The target was a polymerase beta nucleotidyltransferase domain-containing protein from Burkholderiales, possibly a single domain of it. The site combined a helical face, the strands beside it and nearby loops. The binder was a 123-residue nanobody.

Target sequence: MSQPKDFGLSQRALDALRALFATCGPVRRAIVYGSRAKGNFREGSDIDIALDAPDLPFDALLRLSTQIDDLMLPWQVDLAVVSQIDNPDLLAHIDRVGKVLWKRPAAENSDHAR

Starting nanobody: QVQLVESGGGLVQAGGSLRLSCAASGRTLSDYVLAWFRQAPGKEREFVAAVDVDGDTYYADSVKGRFTISRDNAKNTVFLQMNSLKPEDTAVYYCAAFRYSPGNGPRVTLDYWGQGTQVTVSS

Predicted starting complex, target first:
């Protein structure tokens, strides 16, 4: 059975989260994981989001969490930064079940690797 | 029921000092990242300082060298020592508590806000 593409979130909530991530320059991708990505969440479950944002300072992570809270969502959003995750089981879980909620358009990103 | 209550705000002359406190009740917050934010009229809320569960501290560039955050887990309290105050520091100061799990990598969820304390720095 395919995963719900909305993660159990309203379109208003999805749009609001995406708009907020777009304003946070260091964030390249927002990846939903955990029960919301697997589709086996209970009503009221937190939403687990891993950020592909290796240049995001800790203060910006806290500020982003407060901006999400200002959206008045009925559940809490747990934010992690992928590059700072040191639990290999969690990284494997995100790789296996993670679903991209938002991705920064690639127009200004260039790969320096040759 | 968890409450965060800020105190220590007030009116101070530029160059002066204030010490803010934020006391938590209803839950021990030793496992939380504790932070101060501030909001001036007509401006967005901005980060001021944070102290994580390991005691590492983080400061906005605008307050580095002037403000010191500290925590006393036995009193369930976070402090903000504010020195060399400027009129630009005028704002309502809020404390916040974030769930934090260092054993699995840093993850944050905002759980609690305080109600705020006014700091006014006159020129």
């Amino acid at each position: 059975m395919s995963q719900p593409k909305d993660f159990g979130l309203s379109q208003r909530a999805l749009d609001a989260l995406r708009a907020l991530f777009a304003t946070c320059g260091p964030v390249r991708r927002a990846i939903v994981y955990g029960s919301r990505a697997k589709g086996n969440f209970r009503e009221g479950s937190d939403i687990d989001i891993a950020l592909d944002a290796p240049d995001l300072p800790f203060d910006a992570l806290l500020r982003l969490s407060t901006q999400i809270d200002d959206l008045m969502l009925p559940w809490q959003v747990d934010l992690a930064v992928v590059s700072q995750i040191d639990n290999p089981d969690l990284l494997a879980h995100i790789d296996r079940v993670g679903k991209v909620l938002w991705k920064r358009p690639a127009a200004e990103n260039s790969d320096h690797a040759r | 029921q968890v409450q965060l209550v800020e105190s220590g705000g007030g009116l101070v002359q530029a160059g002066g000092s204030l010490r803010l406190s934020c006391a938590a009740s209803g839950r021990t917050l030793s496992d939380y990242v504790l932070a101060w934010f501030r909001q001036a009229p007509g401006k967005e809320r901005e980060f001021v300082a944070a102290v994580d569960v390991d005691g590492d501290t983080y400061y906005a560039d605008s307050v580095k060298g002037r403000f010191t955050i500290s925590r006393d887990n036995a009193k369930n309290t976070v402090f903000l020592q504010m020195n060399s105050l400027k009129p630009e520091d005028t704002a309502v100061y809020y404390c916040a508590a974030f769930r934090y799990s260092p054993g699995n990598g840093p993850r944050v969820t905002l759980d609690y806000w305080g109600q705020g304390t006014q700091v006014t720095v006159s020129s």

Residues were numbered sequentially along each chain, not by an antibody scheme. Every structure and outcome here came from a prediction model's view of the interface, and none was measured. Each variant was built on the best design so far, the baseline, and compared with it.

## Variant 1

The swaps were p.Tyr58Trp + p.Arg107Lys + p.Leu110Ala + p.Asp111Asn. In CDR2, Tyr58 had rested on target Phe58. In CDR3, Arg107 had touched target Ala80, and Asp111 had hydrogen-bonded to target Gln76. Leu110 had packed on target Thr66 and Asp69, with backbone hydrogen bonds to Ser65 and Gln76.

The variant ranked lower. Trp58 stayed on target Phe58, and Lys107 formed a salt bridge with target Asp48, but Ala110 only grazed Gln76 and Asn111 had no steady partner. Lost packing at 110 was a plausible cost, though no swap was isolated.

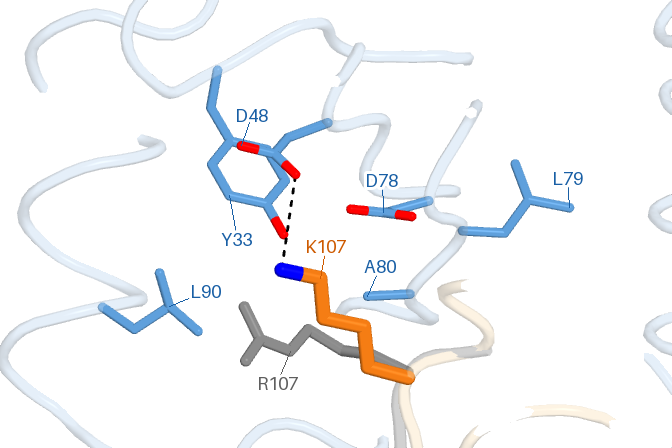
The p.Arg107Lys swap near target Asp48, Asp78 and Ala80, with the old side chain gray, the new one orange and target residues blue. In every panel, a dashed line is a polar contact in that particular model; the text goes by what most predictions agree on, which may be fewer bonds.

## Variant 2

This variant carried p.Tyr58Phe + p.Gly105Leu + p.Pro106Trp + p.Leu110Ser. Tyr58 and Leu110 had the contacts just described. In CDR3, Gly105 had skimmed target Gln84, Ile85 and Asp86, while Pro106 had leaned on Gln84.

It was far inferior by the score, and the model could not place it reliably. A bulky ring at 106 or a small polar side chain at 110 may have been responsible.

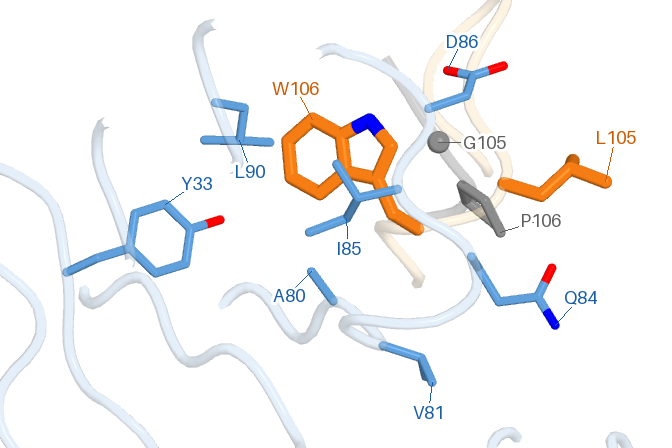
The p.Pro106Trp and p.Gly105Leu swaps near target Gln84, Ile85 and Asp86.

## Variant 3

The single swap p.Thr109Asp changed a CDR3 residue that had packed on target Gln76 and hydrogen-bonded to Asp78.

The result ranked far lower. Asp109 lay against both residues and close to target Asp46, and binder Asp111 lost its bond to Gln76. A carboxylate in this acidic patch was probably repelled.

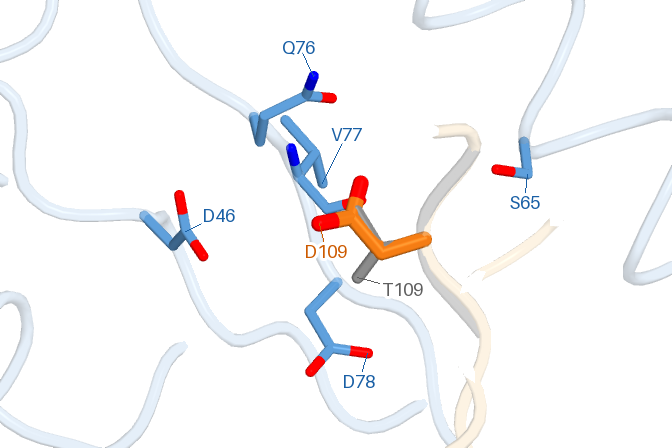
The p.Thr109Asp swap beside target Asp46, Gln76 and Asp78.

## Variant 4

Here CDR3 received p.Phe98Leu + p.Tyr100Asp + p.Gly105Ile + p.Leu110Phe. Phe98 had covered target Leu62, Ser65 and Thr66, and Tyr100 had touched target Phe58. Gly105 had brushed the target loop, and Leu110 had sat on Thr66 and Asp69.

By the score, this was much inferior, with no trustworthy pose. Reshaping several contacts with the target helix at once may have spoiled the fit.

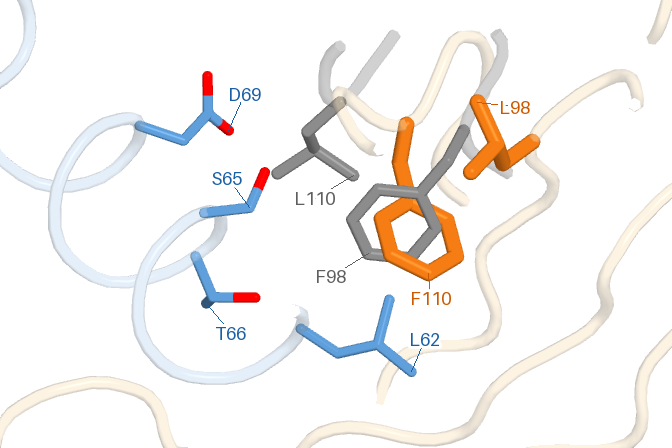
The p.Leu110Phe and p.Phe98Leu swaps against target Leu62, Ser65, Thr66 and Asp69.

## Variant 5

On its own, p.Phe98Ser replaced the ring lying across target Leu62, Ser65 and Thr66.

The design fell far below the baseline in rank, and its placement became uncertain. Serine presumably could not supply the broad nonpolar surface that phenylalanine laid on the helix. The ring may also have supported the shape of CDR3.

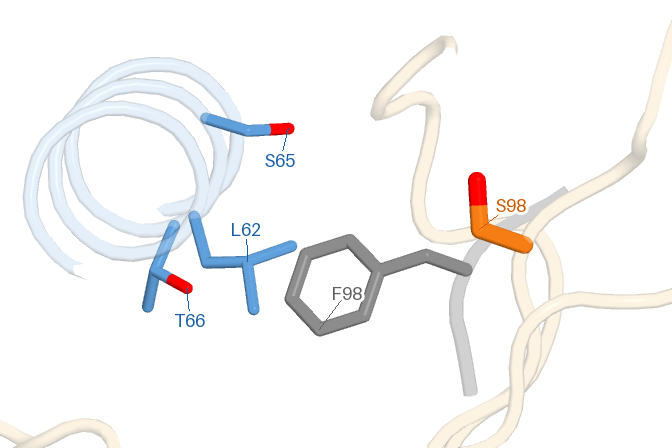
The p.Phe98Ser swap facing target Leu62, Ser65 and Thr66.

## Variant 6

The swap p.Gly105Leu added a side chain where glycine had hardly met target Gln84 to Asp86.

The ranking was essentially unchanged, so the baseline stayed. Leu105 reached target Ile85 and Leu90, and framework Glu44 paired with target Arg63, while binder Leu110 lost its backbone bond to Ser65. Position 105 evidently had room, making this leucine an unlikely sole cause of variant 2's result.

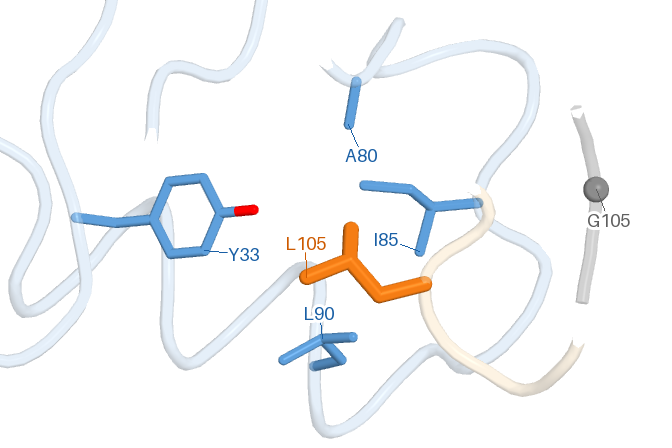
The p.Gly105Leu swap near target Ile85 and Leu90, with the old binder laid onto the new pose.

## Variant 7

With p.Leu110Ile, an isomer replaced the leucine that had packed on target Thr66 and Asp69 and bonded through its backbone to Ser65 and Gln76.

It proved far inferior by the score. Ile110 kept the Ser65 bond and Asp69 contact but lost Thr66 and Gln76. Isoleucine branches closer to the backbone, so shape probably mattered here beyond hydrophobicity.

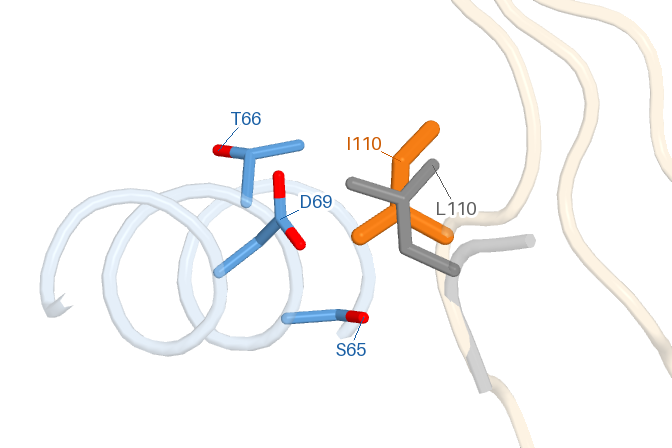
The p.Leu110Ile swap beside target Ser65, Thr66 and Asp69.

## Variant 8

The swaps were p.Val33Gln + p.Ala35Ser + p.Arg99Asn + p.Gly105Val. In CDR1, Val33 had touched target Phe58 and Leu62, and Ala35 had just reached Leu62. In CDR3, Arg99 had formed a salt bridge with target Asp46, while Gly105 had made only glancing contact.

This combination ranked much lower and gave no dependable pose. Polar groups facing a nonpolar patch, or removal of the positive charge, could each have contributed.

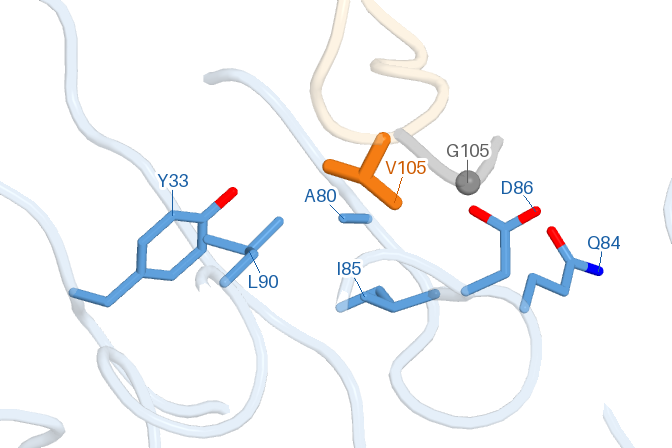
The p.Gly105Val swap near target Gln84, Ile85, Asp86 and Leu90.

## Variant 9

The swap p.Thr109Gly removed the side chain that had touched target Gln76 and hydrogen-bonded to Asp78.

The variant was superior by the score and became the baseline. Gly109 itself made little contact, but binder Arg99 now packed on target Gln76, bonded to the Val77 backbone and formed a salt bridge with Asp78. Glycine probably cleared space for arginine to approach the acidic patch that had disfavored aspartate. Binder Leu110 lost its Thr66 and Gln76 contacts here too, so those losses alone did not explain variant 7.

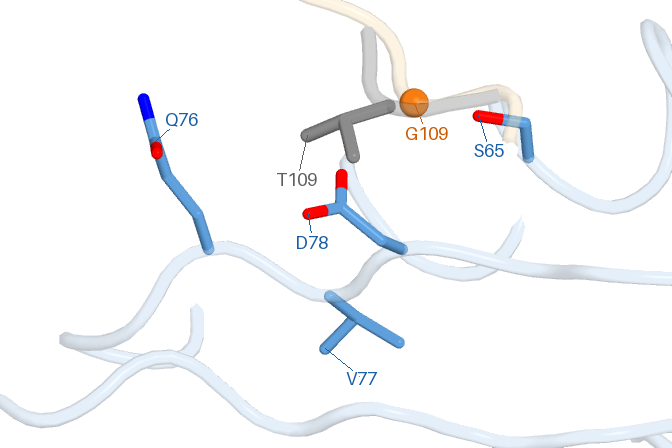
The p.Thr109Gly swap near target Ser65, Gln76, Val77 and Asp78.

## Variant 10

Onto the Gly109 baseline went p.Val33Phe + p.Phe98Val + p.Gly105Ala + p.Leu110Tyr. Val33 had met target Phe58 and Leu62, and Phe98 had spanned Leu62, Ser65 and Thr66. Gly105 had grazed target Ile85, while Leu110 had held Ser65 and Asp69.

A far lower rank followed, with no settled pose. Losing Phe98 was a likely contributor, given variant 5, though the added rings might also have crowded the interface.

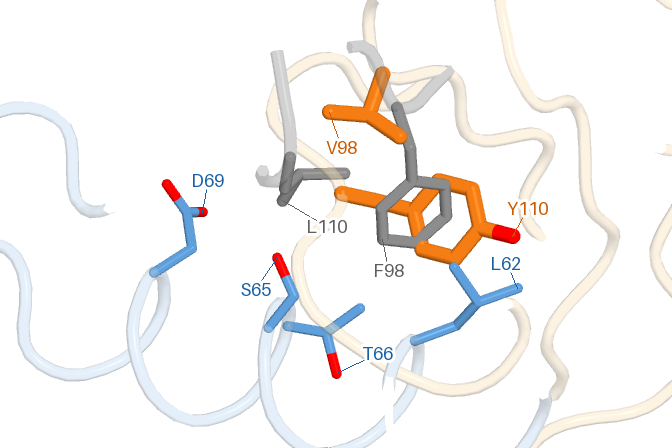
The p.Phe98Val and p.Leu110Tyr swaps near target Leu62, Ser65, Thr66 and Asp69, with the variant laid onto the earlier design's pose.

## Variant 11

The swap p.Pro106Ala replaced the CDR3 proline that had rested on target Gln84.

It ranked higher and was carried forward with Gly109. Ala106 touched the target only lightly, but binder Gly105 gained a backbone hydrogen bond with target Val81, and binder Tyr100 and Val108 packed on target Phe58. Arg99 lost its bond to target Val77. Releasing proline's constraint probably let the loop settle along the target strand.

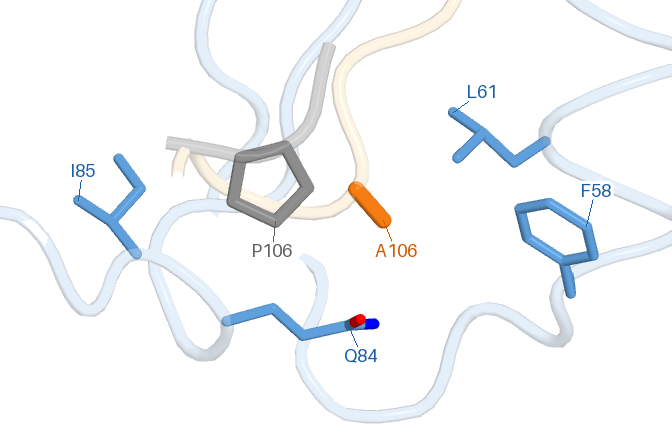
The p.Pro106Ala swap among target Phe58, Leu61, Gln84 and Ile85.

## Variant 12

This variant combined p.Gly105Thr + p.Arg107Lys + p.Val108Leu + p.Asp111Pro. Gly105 had made backbone bonds to target Val81 and Gln84, and Arg107 had lain along Asp78 to Ala80. Val108 had packed on target Phe58, Leu61 and Leu62, pairing its backbone with Leu79. Asp111 had scarcely reached target Gln76.

The score put it above the baseline, and all four swaps were kept. Thr105 touched target Leu90, Lys107 formed a salt bridge with Asp48, and Pro111 packed on Thr66 and Asp69. Leu108 retained target Leu61, Leu62 and the backbone pairing. Charge matching and new helix packing may both have helped, but no swap could take the credit. Lys107 had made the same bridge in the lower-ranked variant 1.

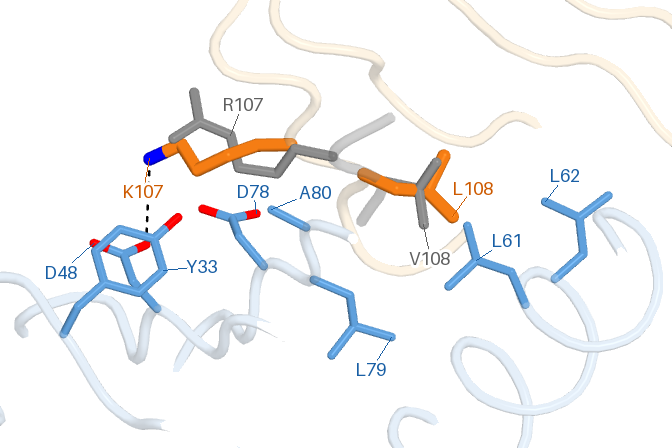
The p.Val108Leu and p.Arg107Lys swaps near target Asp48, Leu61, Leu62, Asp78 and Leu79.

## Variant 13

In CDR1, p.Val33Gly removed the side chain touching target Phe58 and Leu62.

The two designs ranked about level, and Val33 stayed. Gly33 had no stable contact, while binder Tyr100 returned to target Phe58, perhaps compensating. Valine's packing appeared dispensable in this background.

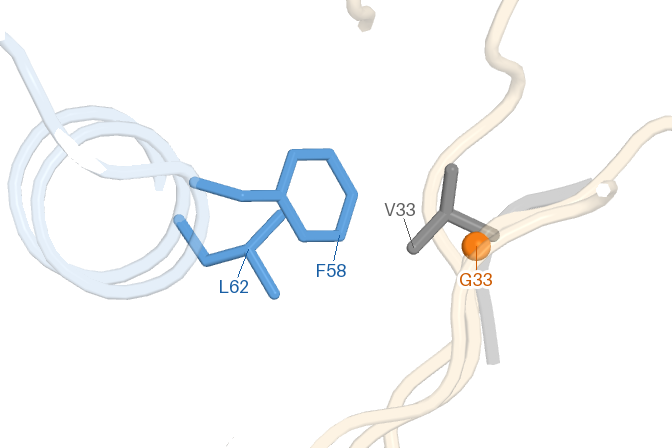
The p.Val33Gly swap opposite target Phe58 and Leu62.

## Variant 14

The swap p.Gly103Glu put a charge at a CDR3 position that had only skirted target Asn87.

The score hardly distinguished it from the baseline, which was retained. Glu103 found no lasting partner and probably faced solvent.

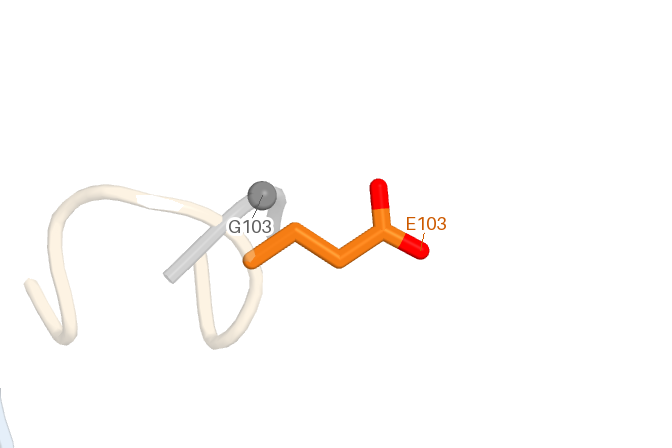
The p.Gly103Glu swap, with no target residue close enough to be drawn.

## Variant 15

The swaps were p.Asn104Tyr + p.Thr105Leu + p.Leu110Ser + p.Pro111Ser. Asn104 had touched target Asp86 and hydrogen-bonded to Asn87, and Thr105 had met Leu90. Leu110 had nestled among target Ser65, Ile68, Asp69 and Val77, with Pro111 on Thr66 and Asp69.

The variant was markedly inferior by the score, and by a wide margin. Tyr104 touched target Asn87 without the bond, Leu105 kept Leu90, and Ser111 bonded to Asp69. Ser110 made only faint contact, and binder Gly109 lost its backbone bond to Ser65. Losing Leu110 was the likeliest cause, given the other variants at that position, though it was not isolated here.

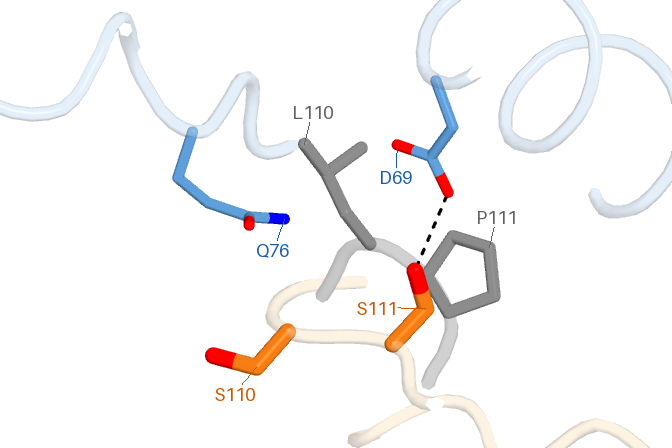
The p.Leu110Ser and p.Pro111Ser swaps near target Asp69 and Gln76, with the old binder laid onto the new pose.

## Variant 16

With p.Thr105Asp, an acid replaced the threonine on target Leu90.

It ranked on a par with the baseline and was not adopted. Asp105 kept the Leu90 contact and hydrogen-bonded to target Asn87, while binder Asn104 gained a backbone bond with Asp86. Bonds at this edge probably added little, perhaps because water could satisfy the same groups.

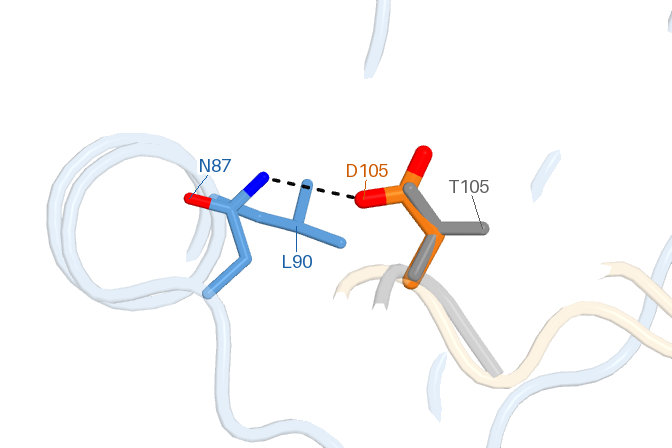
The p.Thr105Asp swap beside target Asn87 and Leu90.

## What this target wanted

The best design was variant 12, carrying p.Gly105Thr + p.Pro106Ala + p.Arg107Lys + p.Val108Leu + p.Thr109Gly + p.Asp111Pro. It ranked far higher than the start, with a confidently predicted interface.

Final nanobody: QVQLVESGGGLVQAGGSLRLSCAASGRTLSDYVLAWFRQAPGKEREFVAAVDVDGDTYYADSVKGRFTISRDNAKNTVFLQMNSLKPEDTAVYYCAAFRYSPGNTAKLGLPYWGQGTQVTVSS

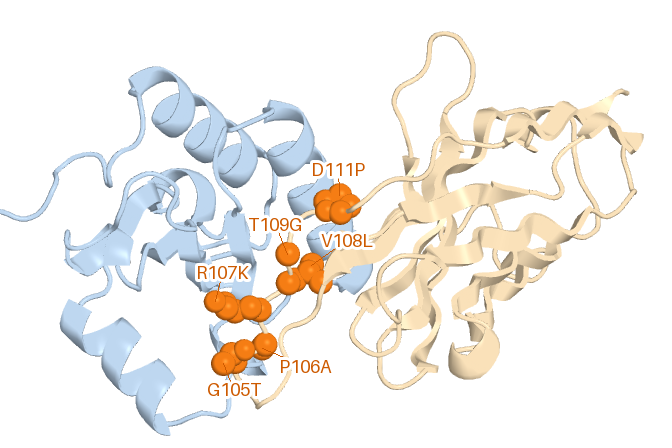
The whole final complex, with the target pale blue, the binder pale orange and the side chains that differ from the start as orange spheres.

The predictions favored a CDR3 anchored on the target helix by a large nonpolar ring at 98 and leucine at 110. Every variant that replaced Phe98 or Leu110 ranked lower. Beside these anchors, they favored glycine at 109 and alanine over proline at 106. As a group, they also favored Thr105, Lys107 facing target Asp48, Pro111 on the helix, and aliphatic Leu108 on target Leu61 and Leu62 with its backbone paired to Leu79.

Framework Phe37, Phe47 and Trp113 packed on the same helix, and Arg45 paired with target Asp70, but these were never varied. Binder positions 33, 103 and 105 tolerated the single swaps tried. The predictions argued against shrinking 98, reshaping 110, or placing an acid at 109 near target Asp46 and Asp78.